The target is exodeoxyribonuclease 7 small subunit from Alphaproteobacteria.

Target sequence: MTTTLSFEDAMKRLEEIVQFLERGNIPLEEAVQAYEEGMILKQFCLEKLEHAQLRIEKVAGVPKKEPESVE

Starting nanobody, numbered sequentially: QVQLQESGGGLVQAGGSLTLSCAVSGLTFSINTMGWFRQAPGKEREFVAAIRWSDGDTYYTDSVKGRFTISRDNAKNTVFLQMNSLKPEDTAVYYCAASRVKTIELLAYEGAIAYWGQGTQVTVSS

This is the structural model for those sequences.
Amino acid sequence: MTTTLSFEDAMKRLEEIVQFLERGNIPLEEAVQAYEEGMILKQFCLEKLEHAQLRIEKVAGVPKKEPESVE
Amino acid sequence: QVQLQESGGGLVQAGGSLTLSCAVSGLTFSINTMGWFRQAPGKEREFVAAIRWSDGDTYYTDSVKGRFTISRDNAKNTVFLQMNSLKPEDTAVYYCAASRVKTIELLAYEGAIAYWGQGTQVTVSS
Repeated sequence: MTTTLSFEDAMKRLEEIVQFLERGNIPLEEAVQAYEEGMILKQFCLEKLEHAQLRIEKVAGVPKKEPESVE
Repeated sequence: QVQLQESGGGLVQAGGSLTLSCAVSGLTFSINTMGWFRQAPGKEREFVAAIRWSDGDTYYTDSVKGRFTISRDNAKNTVFLQMNSLKPEDTAVYYCAASRVKTIELLAYEGAIAYWGQGTQVTVSS
């Protein structure tokens, strides 16, 4: 995949969204949109981090440790 | 609720051109970006192109740059994909996609897609 959003670019966009939300006096619809986009960017970044962690564990020979579920 | 309806697919000779259309209806005020994906037989669905409603900015996957153009008609809530210089490798089901995000590069991430069309088949013969 030669045209994917990088982790670094996604983090930069997320910082911009946080700064926008911190301004105050933002119309409600704009604030909701920014929050929703921030949540999608967060999920994208988490998936990138998870894949990077798995790749590091594979190269280093460390068995994957599954996080425990809370019931 | 947003509905997406693709049209314009079909059979075309290699080197030919085809224009896909995507009509958008329903509660469209929250849609900020739209795009196209495609899925060839036995392959994963892949991003093709995206456009942002507000300014018409566009974003393309490398394999279609210079051959495909995404555009929109604001008055008709319609997005187009003009496909030129078609190759057999462009054969796929093409899906229209819509998102609430404004960051256009994020459309390449399927997790950002809020609505999908049903798909239209494009077949490029040699």

All structures and binding effects here are computed, not measured.

## Mutant 1

Does F29S/L106D/Y109L outperform the starting nanobody?

Prediction: No, it falls far short, with no reliable pose. In the starting design, which remains the parent, CDR3 residues L106 and Y109 cover the target's helical I40, L41 and F44. Aspartate probably suits this greasy patch poorly, and leucine cannot keep tyrosine's hydrogen bond to target E47. CDR1's F29 has no steady contact to lose.

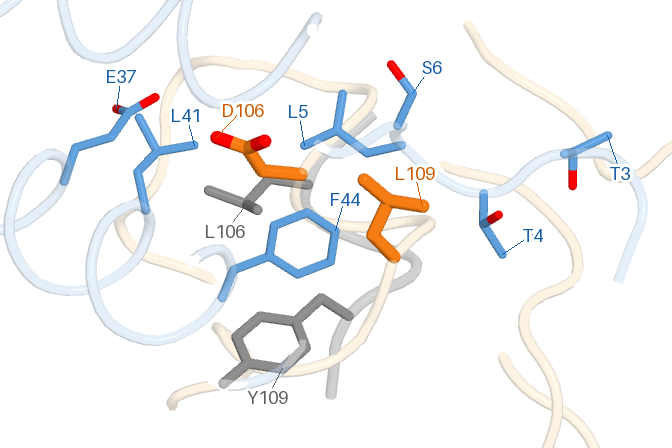
Y109L and L106D overlaid on the parent's pose near target L41 and F44, with old side chains gray, new ones orange and target residues blue. Here and below, any dashes link polar atoms that lie close in one sampled model; the text counts only contacts that most of the models share.

## Mutant 2

Does Y59A/T103Q/A112M improve affinity?

Prediction: No, affinity drops sharply, and the pose is uncertain. In the parent, CDR2's Y59 hydrogen-bonds to the target's T3 backbone, while CDR3's T103 bonds to target E37 and A112 grazes target I40. Removing both hydroxyls may undo those side-chain bonds.

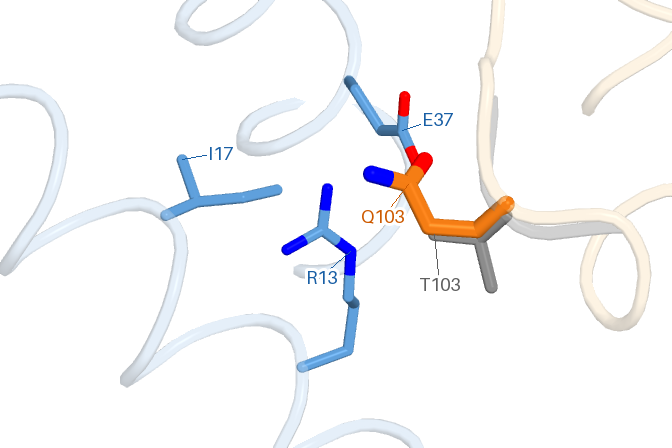
T103Q overlaid on the parent's pose near target R13 and E37.

## Mutant 3

How does Y59T/T103D/Y109Q change binding?

Prediction: It erodes binding severely, leaving no dependable pose. All three swaps replace hydrogen-bonding side chains. Aspartate may repel target E37, and glutamine lacks the ring that rests on target I40 and F44.

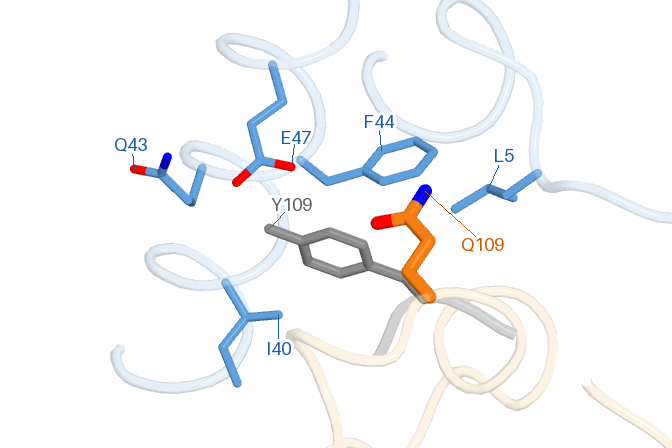
Y109Q overlaid on the parent's pose near target I40, F44 and E47.

## Mutant 4

What happens to binding with Y59F/E105D/A112I?

Prediction: It likely goes far down. Phenylalanine lacks the hydroxyl that bonds to target T3, aspartate shortens a CDR3 side chain lying against target L5, and isoleucine adds bulk near target I40. Without a trustworthy pose, the cause stays unclear.

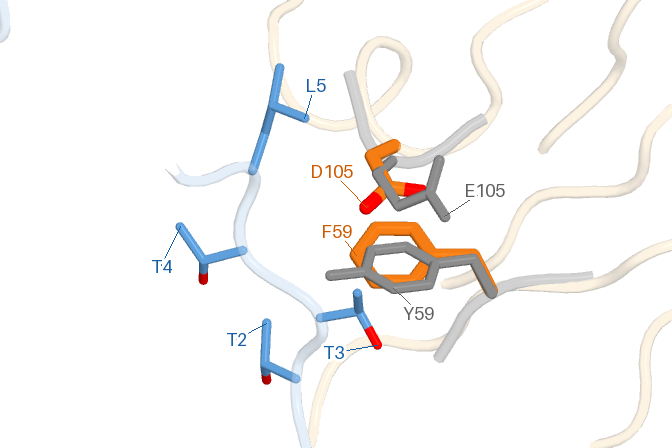
Y59F and E105D near target T3 and L5.

## Mutant 5

Is it fair to say N32Y/T33S/T103W outperforms the parent?

Prediction: Yes, and it becomes the parent. W103 gives up threonine's hydrogen bonds to target E37 but spreads across target L5, D9, A10, R13 and L41. In CDR1, Y32 turns a glancing touch on target Q33 into packing and hydrogen-bonds to target E29, while position 33 still makes no steady contact.

The larger rings plausibly bury enough surface to offset lost packing of binder V101 on target I40 and binder E105 on target L5, though no swap is tested alone.

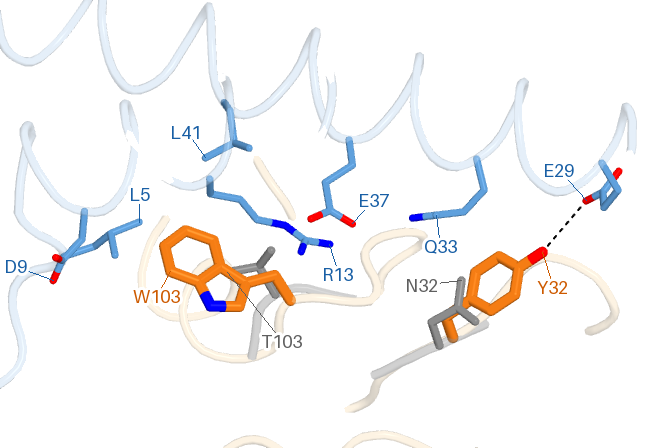
T103W and N32Y among target L5, R13, E29, Q33 and L41.

## Mutant 6

Can Y32L/K102R/Y109F raise affinity?

Prediction: No, affinity falls steeply. L32 still meets target Q33, and F109 keeps tyrosine's packing and adds target Q43, but the hydrogen bonds to target E29 and E47 vanish. In CDR3, R102 bonds to target Q33 where lysine packed, and R100 loses its backbone bond there. The missing hydroxyls may matter even where packing survives.

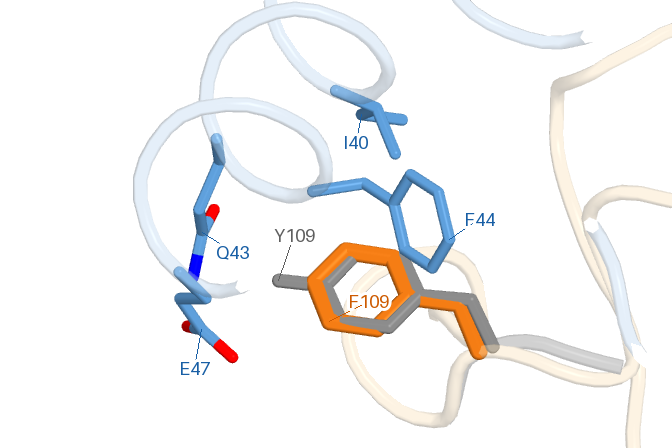
Y109F beside target I40, Q43, F44 and E47.

## Mutant 7

What does Y32S/L106I/Y109Q do to binding?

Prediction: It weakens binding greatly, and no clear pose emerges. Smaller polar residues replace the rings lying on target Q33 and F44, probably costing buried surface. Isoleucine stays hydrophobic but may fit target I40 and L41 differently.

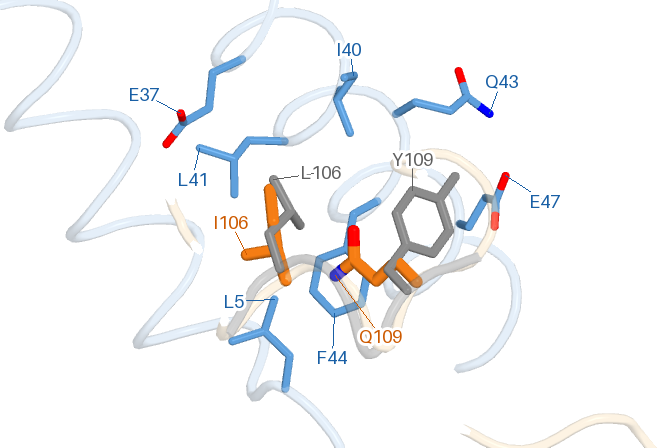
Y109Q and L106I overlaid on the parent's pose near target I40, L41 and F44.

## Mutant 8

How does binding fare with E105Q/Y109K/A112T?

Prediction: It likely plunges, and the pose is unresolved. The parent's E105 and A112 only brush target L5 and I40. Lysine at 109 could in principle pair with target E47, but probably cannot replace a ring against target F44.

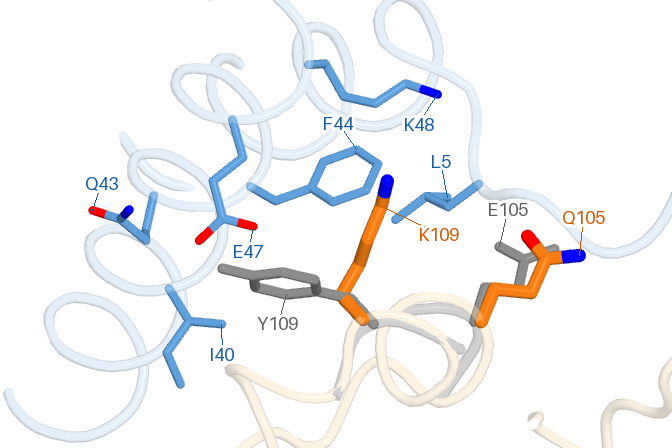
Y109K and E105Q overlaid on the parent's pose near target L5, F44 and E47.

## Mutant 9

Does Y32N/V101I/L106Y beat the parent?

Prediction: No, it does far worse, with no convincing pose. Position 32 reverts to the asparagine that originally just grazed target Q33. The other swaps enlarge CDR3 side chains already seated against target E37, I40 and L41, possibly crowding the helix.

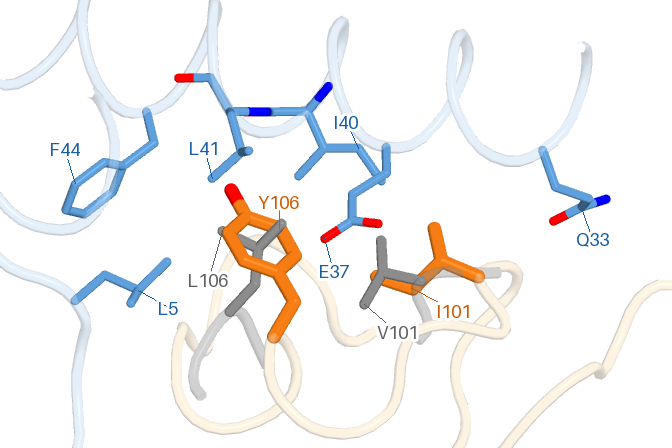
L106Y and V101I near target E37, I40 and L41.

## Mutant 10

Is affinity higher with V101N/K102I/Y109N?

Prediction: No, it is much lower, and the binder's placement is doubtful. Asparagines probably replace valine's packing on target E37 and tyrosine's on target F44 poorly. Isoleucine removes the lysine that lies on target Q33, and with it a positive charge near an acidic surface.

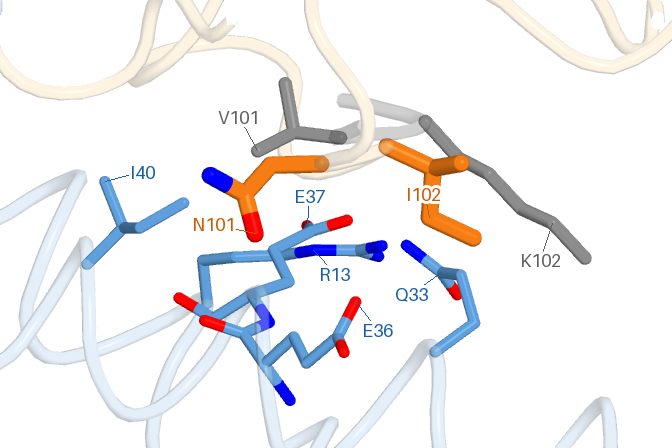
K102I and V101N overlaid on the parent's pose near target Q33, E36 and E37.

## Mutant 11

How does Y32D/Y109D/A112V affect binding?

Prediction: It undermines binding heavily, giving no reliable pose. The parent's tyrosines hydrogen-bond to target E29 and E47, so aspartates probably trade attraction for repulsion. Valine's effect near target I40 is unclear.

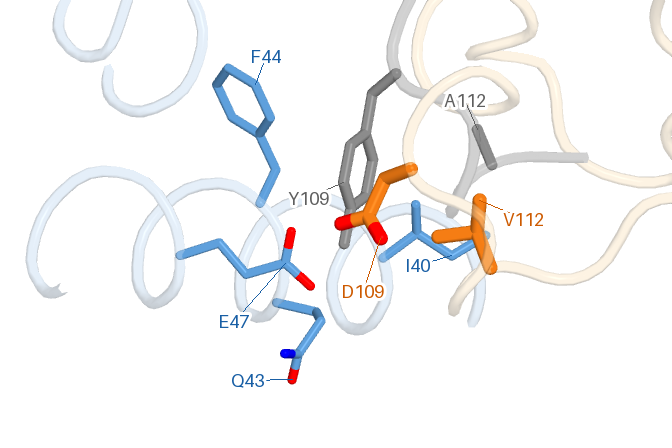
Y109D and A112V overlaid on the parent's pose near target I40 and E47.

## Mutant 12

Which way does binding move with Y32V/A108D/Y109S?

Prediction: Likely far down, with the pose unsettled. Valine and serine seem too short to reach the tyrosines' partners, target E29 and E47. Aspartate introduces charge where CDR3's A108 skims target T3.

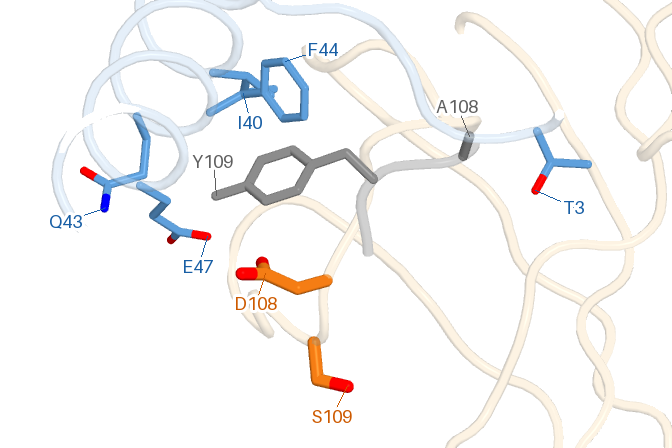
Y109S and A108D overlaid on the parent's pose near target T3, F44 and E47.

## Mutant 13

Does Y32H/W103N/Y109R surpass the parent?

Prediction: No, it trails badly and lacks a credible pose. Three packed aromatic residues change together. Asparagine is probably too small to span target L5, R13 and L41, and histidine and arginine do not rescue the mutant despite the nearby target glutamates.

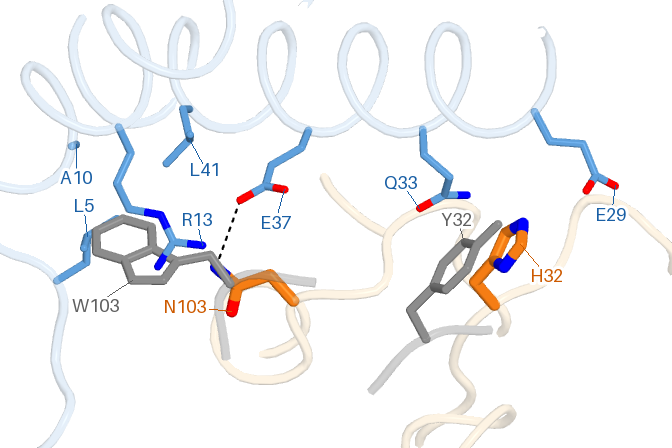
W103N and Y32H near target L5, R13, E29 and Q33.

## Mutant 14

Does Y32W/V101P/Y109T strengthen affinity?

Prediction: No, affinity declines greatly, with no firm pose. Threonine probably cannot bridge target I40, F44 and E47 as tyrosine does. Proline may distort CDR3 beside target E37, and tryptophan may fit awkwardly at target Q33.

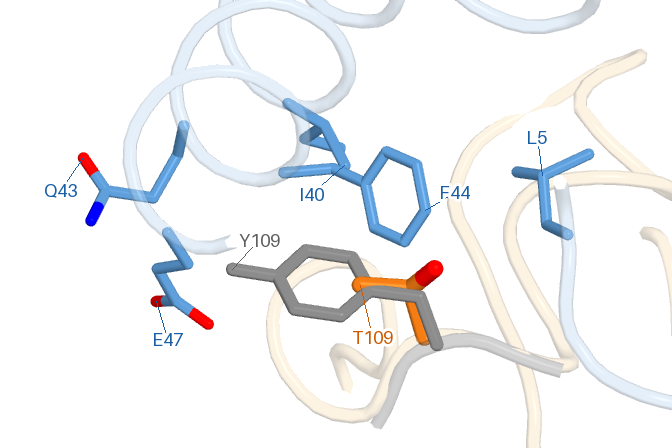
Y109T overlaid on the parent's pose near target I40, F44 and E47.

## Mutant 15

How does S99T/K102N/W103M alter binding?

Prediction: It reduces binding sharply. M103 keeps target L5 and R13 and gains a backbone bond to target E37, but loses target D9, A10 and L41. N102 and R100 both let go of target Q33, and CDR3 position 99 still has no steady contact. New packing of binder V101 and A112 on target I40 apparently cannot compensate.

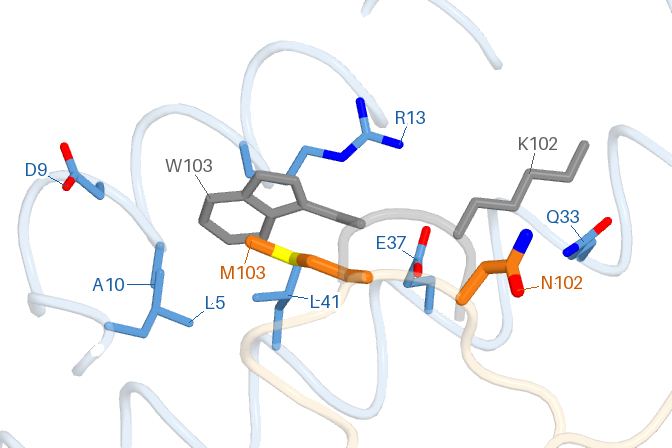
W103M and K102N among target L5, R13, Q33 and E37.

## Mutant 16

What becomes of binding with S54R/K102S/W103T?

Prediction: It likely drops a long way. T103 hydrogen-bonds to target R13 and E37 but gives up tryptophan's broad packing. S102 keeps its backbone bond but leaves target Q33, which CDR2's new R54 only brushes. Polar bonds seem a poor substitute for the lost surface.

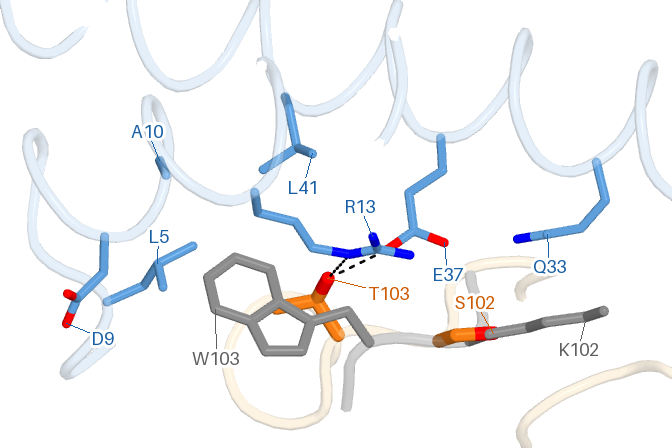
W103T and K102S among target R13, Q33 and E37.

## Mutant 17

Does F29Q/Y59W/A108V outdo the parent?

Prediction: Yes, and it becomes the parent. V108 settles against target L5, whereas alanine only skimmed target T3. Position 59, by now without a steady contact, gains a light touch on target T3, and position 29 still has none. Hydrophobic packing by valine is a plausible reason, though the swaps are not separated.

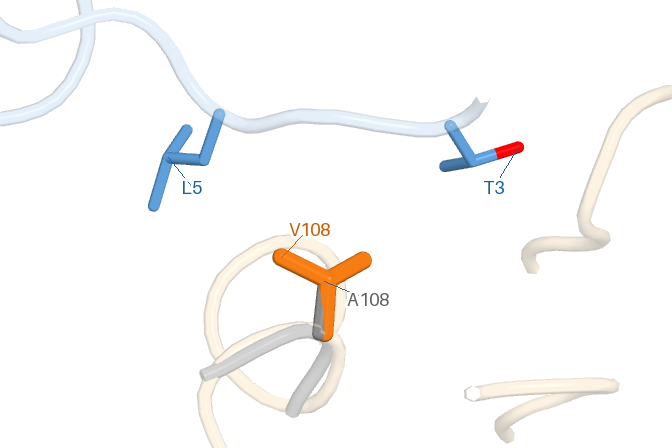
A108V beside target T3 and L5.

## Mutant 18

Does V101I/K102N/W103T increase affinity?

Prediction: No, affinity falls sharply, with no dependable pose. Threonine probably forfeits tryptophan's reach across target L5 and L41, and asparagine may lose lysine's packing on target Q33, as in earlier mutants. Isoleucine's role beside target E37 is unclear.

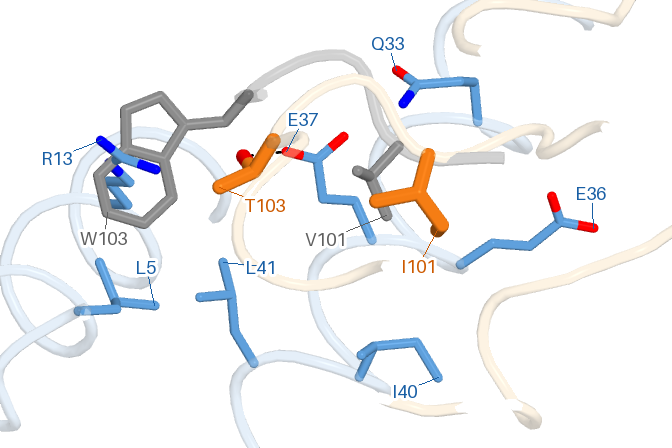
W103T and V101I near target L5, R13, E37 and L41.

## What does this target want from a binder?

The best predicted design is mutant 17, carrying F29Q/N32Y/T33S/Y59W/T103W/A108V: QVQLQESGGGLVQAGGSLTLSCAVSGLTQSIYSMGWFRQAPGKEREFVAAIRWSDGDTWYTDSVKGRFTISRDNAKNTVFLQMNSLKPEDTAVYYCAASRVKWIELLVYEGAIAYWGQGTQVTVSS

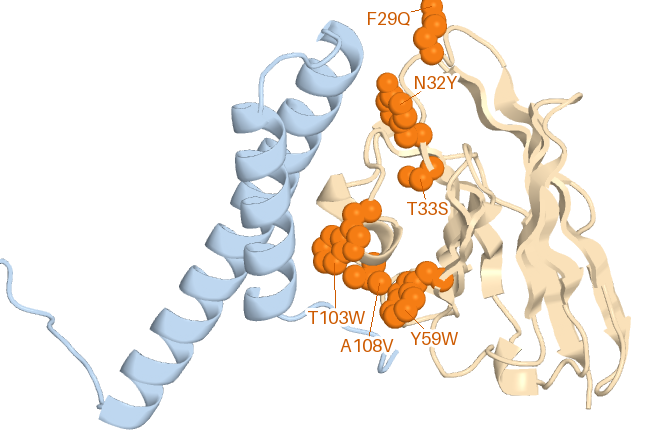
The final complex, with the target pale blue, the binder pale orange and side chains changed from the start as orange spheres.

The predictions favor a CDR3 that covers the target's hydrophobic surface: a broad tryptophan at 103 across target L5, D9, A10, R13 and L41, leucine at 106 on target I40 and L41, and a compact valine at 108 on target L5. Tyrosine at 109 offers both a ring for target I40 and F44 and a hydroxyl for target E47.

Around this core, binder Y32 and K102 rest on target Q33, and binder V101 on target E37, although Y32's bond to target E29 is absent from the final model. The binder's R100 and K102 backbones bond to target Q33 and E37 respectively, while framework T61 and D62 hold target T3.

The predictions disfavor shrinking W103, replacing Y32, K102, L106 or Y109, and placing acidic side chains beside the target's glutamates or hydrophobic patch. Every mutant combines swaps, so these preferences for individual positions remain inferences.